The target is a thioesterase domain-containing protein from Rhodospirillales.

Target sequence: MSDAPTLFDPASAGWKAMRPEGYPALIGPFWYKREEGGFRYGFPAEARHLNLGGVVHGGMLMSFADDVLGMTVWEAAGRKPCTTVQLSTQFISPARAGEFVEGRAEVLRSTRSVVFVRGLVMVGDRTVIHADGIWKILGT

Starting minibinder sequence: HVDPALRRILERISRLADQLLGRSDDLEAEREAALAGIRVWAREEGLGFDEDDLREIAEVVVEFRASQ

This is the structural model for those sequences.
């Protein structure tokens, strides 16, 4: 009988799994939870997400940040299709297998077709990424 | 007052426009100068903005600079 560490269970904490399609299906699933002012997003870091140094690959974190910011823009844009134009990230600290990586974002300014946004990726109180970017609302 | 993250984004994207801005009290001239700089920025970065997008970004840049 193994004495496995207690893992965070997003479903029991009120998170819902996103329905994976495309790239998010390969790297996810991602989870979401409603909070005041929008949604929080998360994923359980697993061995398949690690780089050769044994921490979550920077590209995985950027992919997650891109989805966090993009989903936030999408909601703010009335769920119109949006696309990433520019994403800037600052890697503050690593994330590790077994951790639940959370993210949230805030629209800073919106025009008819261009959205400026920032985001934060964290594990508990530890900041993993600061992010910001520019999104385009399609079909405007 | 501008959110620090928005300031960082706007300062980054307006760096090329700064050479053209602040030359006139005519708001339309300042908008055209901002647009000229934003076009160069978008072209050099290879960004997928159309002309209407660029005009909207330029308006945000002019508004930001007026608040400085």
């Amino acid at each position: 009988m193994s004495d496995a560490p207690t893992l965070f269970d997003p479903a029991s904490a009120g998170w819902k799994a996103m329905r994976p399609e495309g790239y998010p299906a390969l790297i996810g699933p991602f989870w979401y939870k409603r909070e005041e002012g929008g949604f929080r997003y998360g994923f359980p870091a697993e061995a398949r997400h690690l780089n050769l140094g044994g921490v979550v690959h920077g590209g995985m974190l950027m992919s997650f940040a891109d989805d966090v910011l993009g989903m936030t823009v999408w909601e703010a844009a009335g769920r119109k299709p949006c696309t990433t134009v520019q994403l800037s990230t600052q890697f503050i600290s690593p994330a590790r297998a077994g951790e639940f990586v959370e993210g949230r974002a805030e629209v800073l300014r919106s025009t008819r077709s261009v959205v400026f946004v920032r985001g934060l990726v964290m594990v508990g109180d530890r900041t993993v990424i600061h992010a910001d970017g520019i999104w385009k609302i399609l079909g405007t | 007052h501008v959110d620090p993250a928005l300031r960082r984004i706007l300062e980054r994207i307006s760096r090329l426009a700064d050479q053209l801005l602040g030359r006139s009290d005519d708001l339309e001239a300042e908008r055209e100068a901002a647009l000229a700089g934003i076009r160069v920025w978008a072209r050099e970065e290879g960004l997928g903005f159309d002309e209407d997008d660029l005009r909207e970004i330029a308006e945000v840049v002019v508004e930001f600079r007026a608040s400085q």

All structures and binding outcomes described here are computed predictions, not measurements.

The first candidate, D53V/E56S, ranks far lower than the starting design, which remains the incumbent. In binder helix 3, D53 hydrogen-bonds to target S113 and forms a salt bridge with K136, while binder E56 hydrogen-bonds along the target's T111–S113 loop. The candidate cannot be placed reliably on the target. Valine has no polar side-chain group and serine has little reach, so either replacement could undo this network.

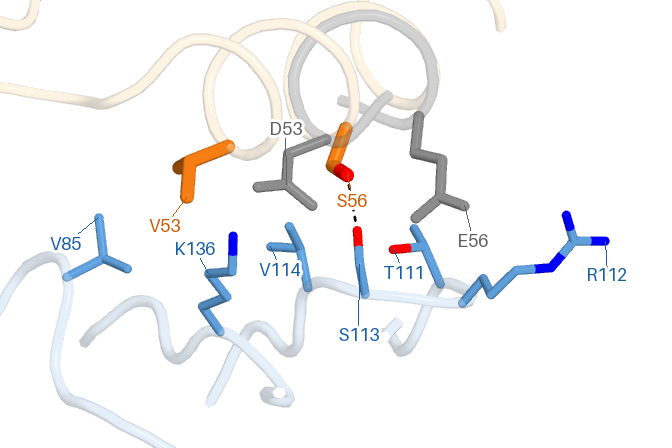
D53V/E56S beside the target's T111–V114 segment and K136, with old side chains in gray, new ones in orange and target residues in blue. Dashes in these pictures mark polar contacts in a single prediction; the description keeps to bonds found in a majority of the models.

I57F/V60I is predicted to diminish binding sharply. In the incumbent, I57 rests against target V114, and V60 against target R109 and F116. Both replacements add hydrophobic bulk where helix 3 already meets the target's strands. Crowding is a plausible cause, but no dependable binding mode emerges to confirm it.

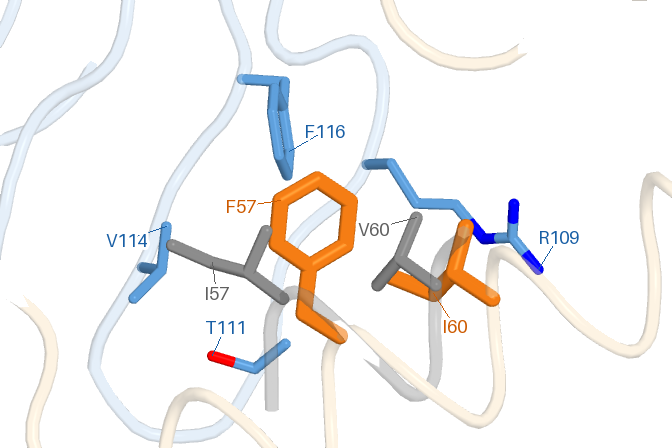
I57F/V60I with target R109, T111, V114 and F116.

With F49W alone, the modelled interface deteriorates severely. F49 extends from the binder loop between helices 2 and 3 onto a hydrophobic patch formed by target V85, V114 and I134. Tryptophan is also aromatic, yet it leaves the binder's placement uncertain, suggesting that its larger ring system fits this patch poorly.

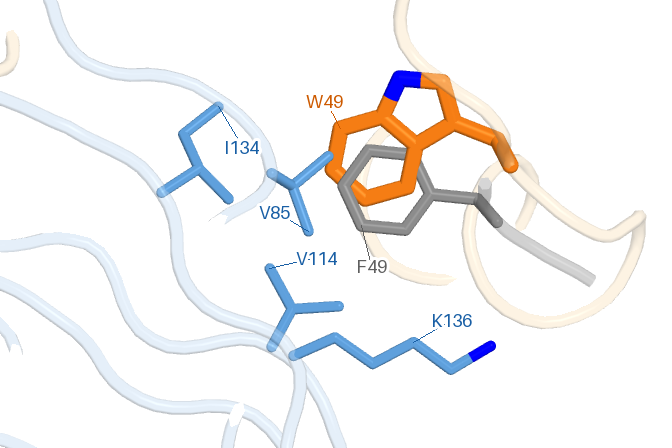
F49W among target V85, V114, I134 and K136.

R15E/D53E ranks far higher and becomes the incumbent. Binder position 15, in helix 1, has no persistent contact with the target before or after. E53 gives up the aspartate's hydrogen bond to target S113 but keeps the packing against V114 and K136 and the salt bridge to K136, which binder F49 now also touches. The longer acid may meet the lysine more comfortably, although this pair of replacements cannot separate that effect from the charge reversal at position 15.

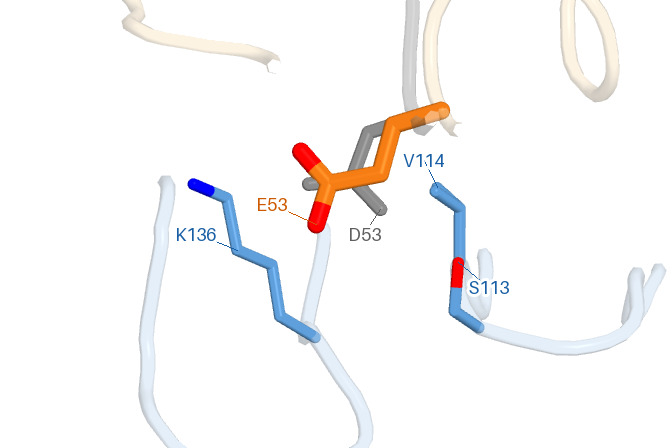
D53E with target S113, V114 and K136.

The replacement W41I brings a large drop in predicted binding. W41, in binder helix 2, lies against target I134, whereas the smaller isoleucine makes no lasting contact. The binder shifts, and its I9 and L10 gain packing, but it loses the L47 contact with target V85 and the hydrogen bonds from E45 to target Q86 and from the G48 backbone to target K136. The tryptophan therefore appears to help seat the neighbouring binder loop.

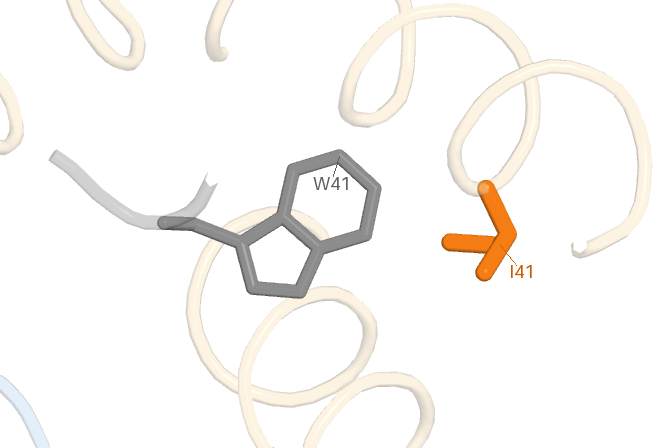
W41I, with the earlier binder superimposed on the new pose and no target residue near enough to draw.

For L47V/F49Y, the ranking falls far below the incumbent's. Both original binder loop residues touch target V85, and F49 also meets V114 and K136. Valine shortens one side chain, and tyrosine brings a hydroxyl to a largely nonpolar patch. Either could explain why the candidate has no well-defined position on the target.

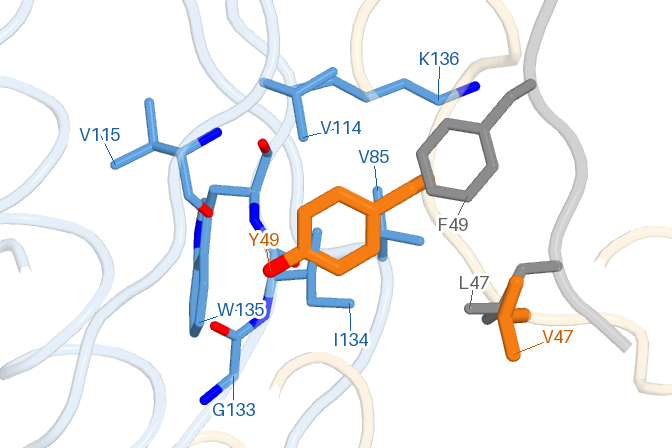
L47V/F49Y overlaid on the earlier pose, with target residues including V85, V114, I134 and K136.

A29K leaves predicted binding essentially unchanged and is not carried forward. Neither alanine nor lysine engages the target consistently from this position in binder helix 2, which probably explains why the added length and charge are tolerated.

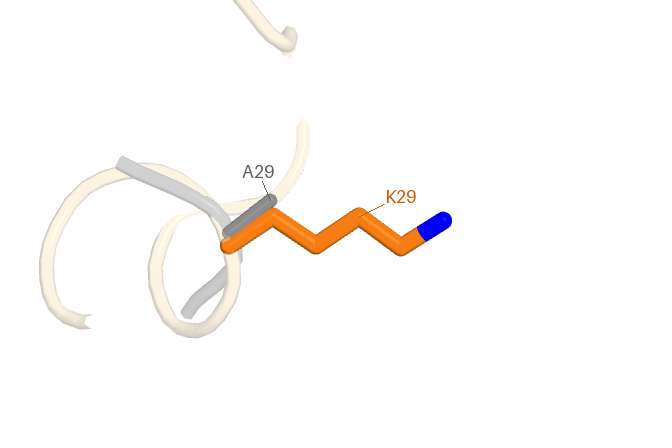
A29K in the binder, with no target residue within drawing distance.

When W41I/I57Y is introduced, the modelled interface deteriorates greatly. The incumbent uses W41 to contact target I134 and I57 to contact target V114, and the candidate yields no trustworthy arrangement for comparison. Because W41I is already very damaging alone, the result says little about tyrosine at binder position 57.

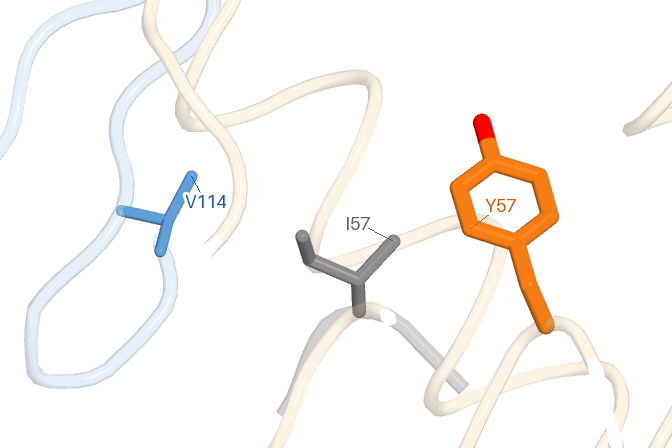
I57Y beside target V114, with the candidate overlaid on the earlier pose.

G48W/E56W ranks much lower than the incumbent. The backbone of binder G48 hydrogen-bonds to target K136, while binder E56 hydrogen-bonds to target T111 and S113 and, in this incumbent, pairs with the charge of R112. Tryptophan may restrict the turn that glycine allows, and it cannot reproduce a carboxylate's interactions. With the candidate's placement unresolved, these explanations remain inferences.

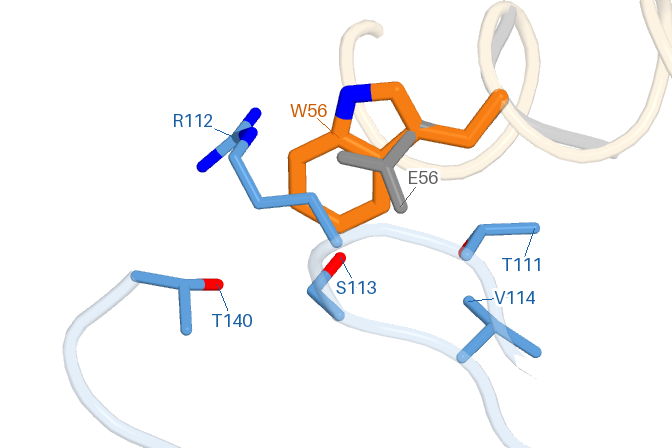
E56W overlaid on the earlier pose, with target T111–V114 and T140.

The pair L6E/E63D is expected to diminish binding substantially. L6, in binder helix 1, sits against target L108 and F116, and E63, in helix 3, forms a salt bridge with target R109. No reliable complex is obtained. Placing a charge on the hydrophobic patch is probably costly, and the shorter acid may also reach the arginine less easily.

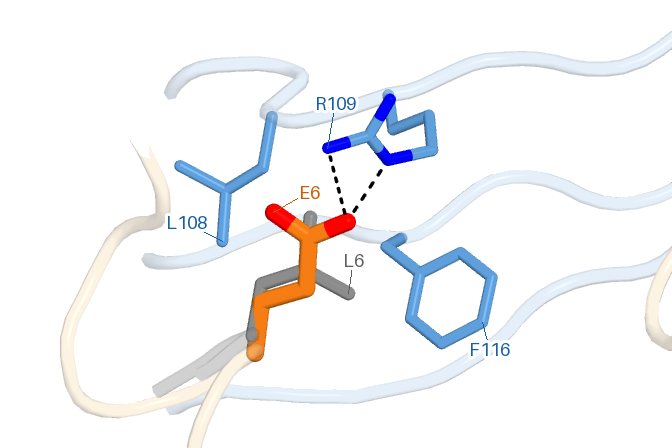
L6E with target L108, R109 and F116.

L6F/E45V lands far lower in the ranking. Phenylalanine keeps binder position 6 hydrophobic but needs more room beside target L108 and F116, while valine cannot make the hydrogen bond that E45, in binder helix 2, forms with target Q86. The candidate has no clear binding mode, and the loss cannot be assigned to either replacement.

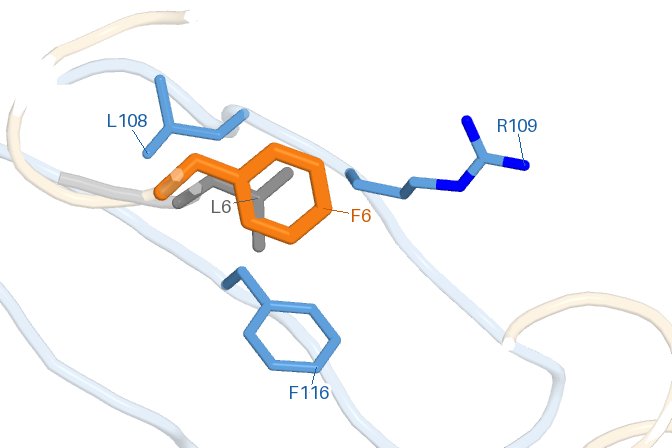
L6F near target L108, R109 and F116.

With L47V/E56Y, predicted binding diminishes steeply. Binder L47 normally covers target V85, and binder E56 holds the target's T111–S113 loop through polar contacts. The new contacts cannot be established, but valine may fall short of V85, and tyrosine puts a neutral ring where an acid faced target R112. L47V has appeared only alongside other replacements, so its own cost is unknown.

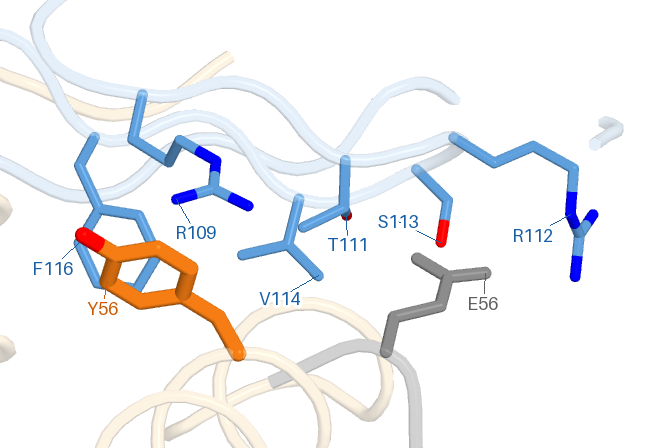
E56Y superimposed on the earlier pose, with target R109, T111–V114 and F116.

E63W ranks about level with the incumbent, which is retained. The salt bridge from binder E63 to target R109 gives way to tryptophan packing against the same arginine. Aromatic rings often lie favorably against arginine, so one interaction may compensate for the other at this end of helix 3.

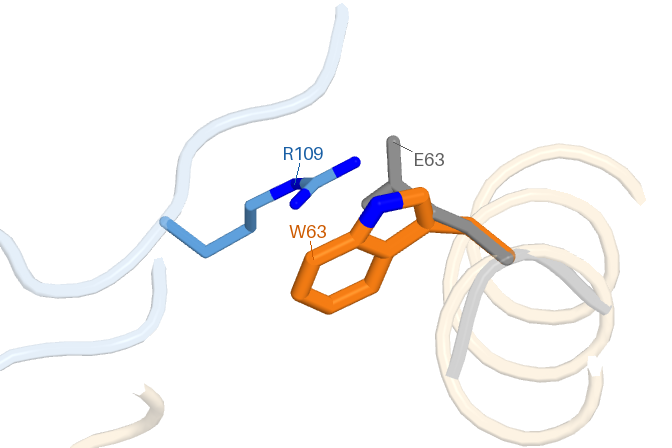
E63W next to target R109.

Under E53F/I57Y, the modelled interface deteriorates drastically. Both original binder residues touch target V114, and E53 also supplies the salt bridge to target K136. The replacements remove that charge and set bulky rings on successive turns of helix 3. Lost attraction and crowding are both plausible, though the complex is too uncertain to distinguish them.

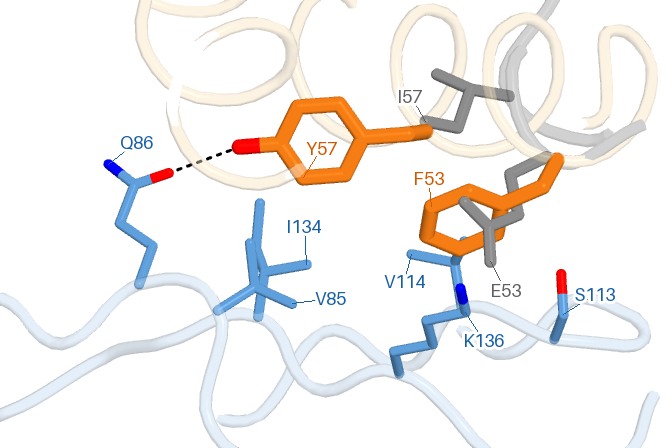
E53F/I57Y with target residues including V85, S113, V114, I134 and K136.

The candidate L6A/E53Q is predicted to diminish binding by a wide margin. Alanine removes most of the binder side chain that covers target L108 and F116. Glutamine retains the length of binder E53 but lacks the charge for a salt bridge with target K136. No dependable placement results, and either loss could be responsible.

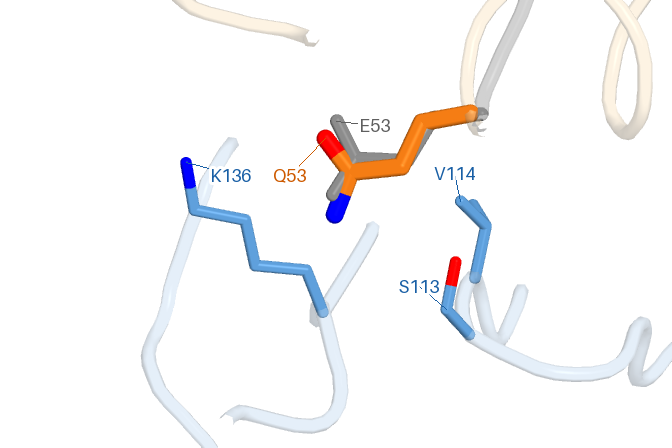
E53Q with target S113, V114 and K136.

L54K ranks higher and is carried forward alongside R15E/D53E. Neither side chain at this position in binder helix 3 touches the target persistently, but nearby I57 gains contact with target F116. The benefit may therefore be indirect, perhaps arising from a small adjustment in how the helix lies on the strands.

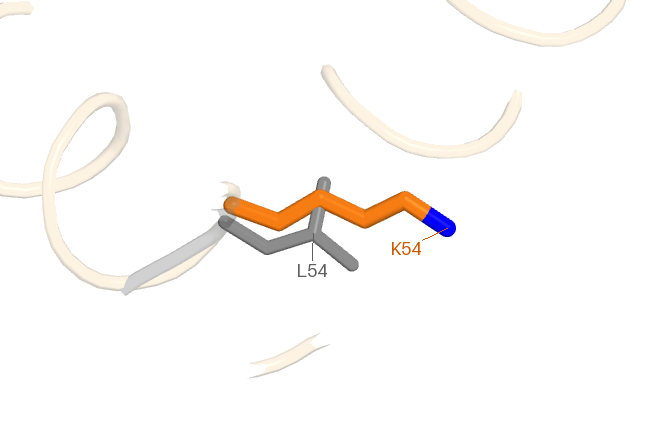
L54K in the binder, with no target residue close enough to show.

A5V/I38V is predicted to boost binding, and both replacements join the incumbent. In binder helix 1, A5 touches target D132, whereas V5 reaches L108 as well. Position 38, in helix 2, has no stable target contact with either side chain. Binder L6 gains contact with target R109, while the R8 salt bridge to target D132 and the E45 hydrogen bond to target Q86 disappear. Extra nonpolar packing may outweigh these losses, although an internal effect of I38V cannot be excluded.

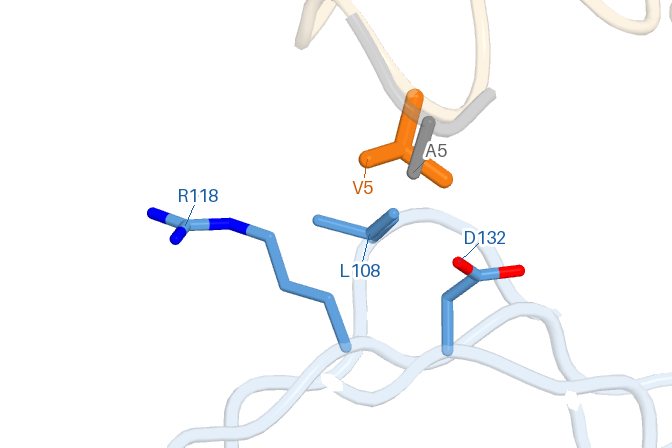
A5V with target L108, R118 and D132.

E53D, which restores the starting residue, ranks lower and is not kept. The aspartate retains the salt bridge to target K136 and regains the hydrogen bond to S113. Binder D50 also pairs with K136, and binder E56 bonds to the target R112 backbone, but the hydrogen bond from the binder's G48 backbone to K136 is lost. Added polar contacts thus need not improve a design. This single replacement favors glutamate here and suggests that D53E contributed to the earlier gain.

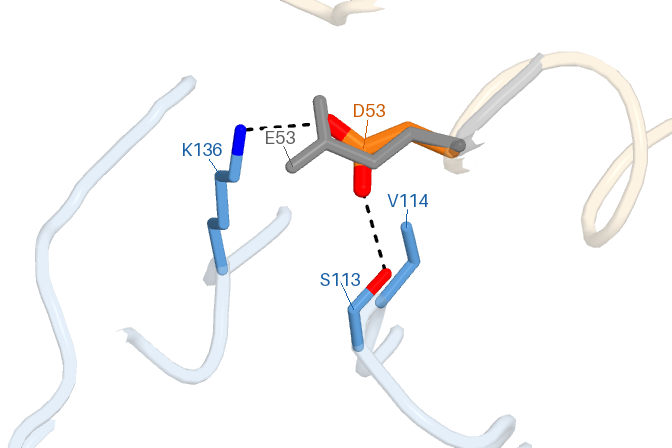
E53D beside target S113, V114 and K136.

Following F49I, the modelled interface deteriorates sharply. Binder F49 spans target V85, V114 and I134, whereas isoleucine touches only K136. Binder E53 trades its salt bridge with K136 for hydrogen bonds to target T111 and the R112 backbone, and binder E56 loses its bond to T111. Binder W41 gains contact with target F116 as L47 leaves target Q86. Together with F49W, this suggests that the patch requires the size and shape of phenylalanine as well as hydrophobicity.

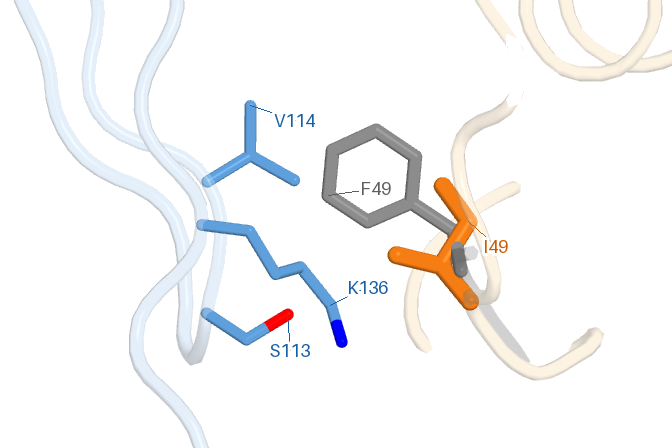
F49I with target S113, V114 and K136, the earlier binder superimposed on the new pose.

The best design overall carries A5V/R15E/I38V/D53E/L54K. It ranks far higher than the starting design, and its interface is predicted with confidence.

Final sequence: HVDPVLRRILERISELADQLLGRSDDLEAEREAALAGVRVWAREEGLGFDEDEKREIAEVVVEFRASQ

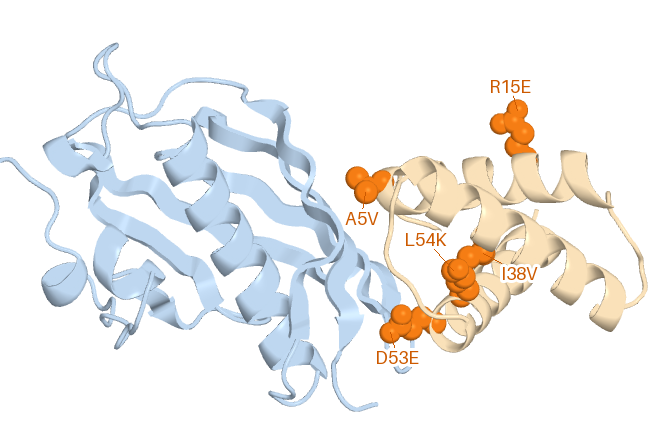
The final complex, with the target in pale blue, the binder in pale orange and side chains that differ from the start as orange spheres.

The predictions favor a binder that covers the target's strands with closely fitted hydrophobic side chains. The clearest preferences are for phenylalanine at binder position 49, over target V85, V114 and I134, and tryptophan at 41, against I134. Aliphatic binder residues complete the surface: L47 meets target V85 and Q86, while V5, L6, I9, I57 and V60 together cover target L108, R109, V114 and F116. Support for these comes from contacts and paired replacements, so their individual requirements are less certain.

Around this core, the favored binder places glutamate at 53 and the backbone of G48 against target K136, and glutamate at 56 against the target's T111–S113 loop. Binder D3 pairs with target R118, and position 63 can meet target R109 with either glutamate or tryptophan. Positions without direct contact can also matter, as lysine at binder position 54 shows. The predictions argue against reshaping F49, shrinking W41 or shortening E53. On the weaker evidence of paired replacements, they also disfavor removing the binder's acids at 53 and 56, replacing L6 or L47, and adding bulky rings at 48 or 57.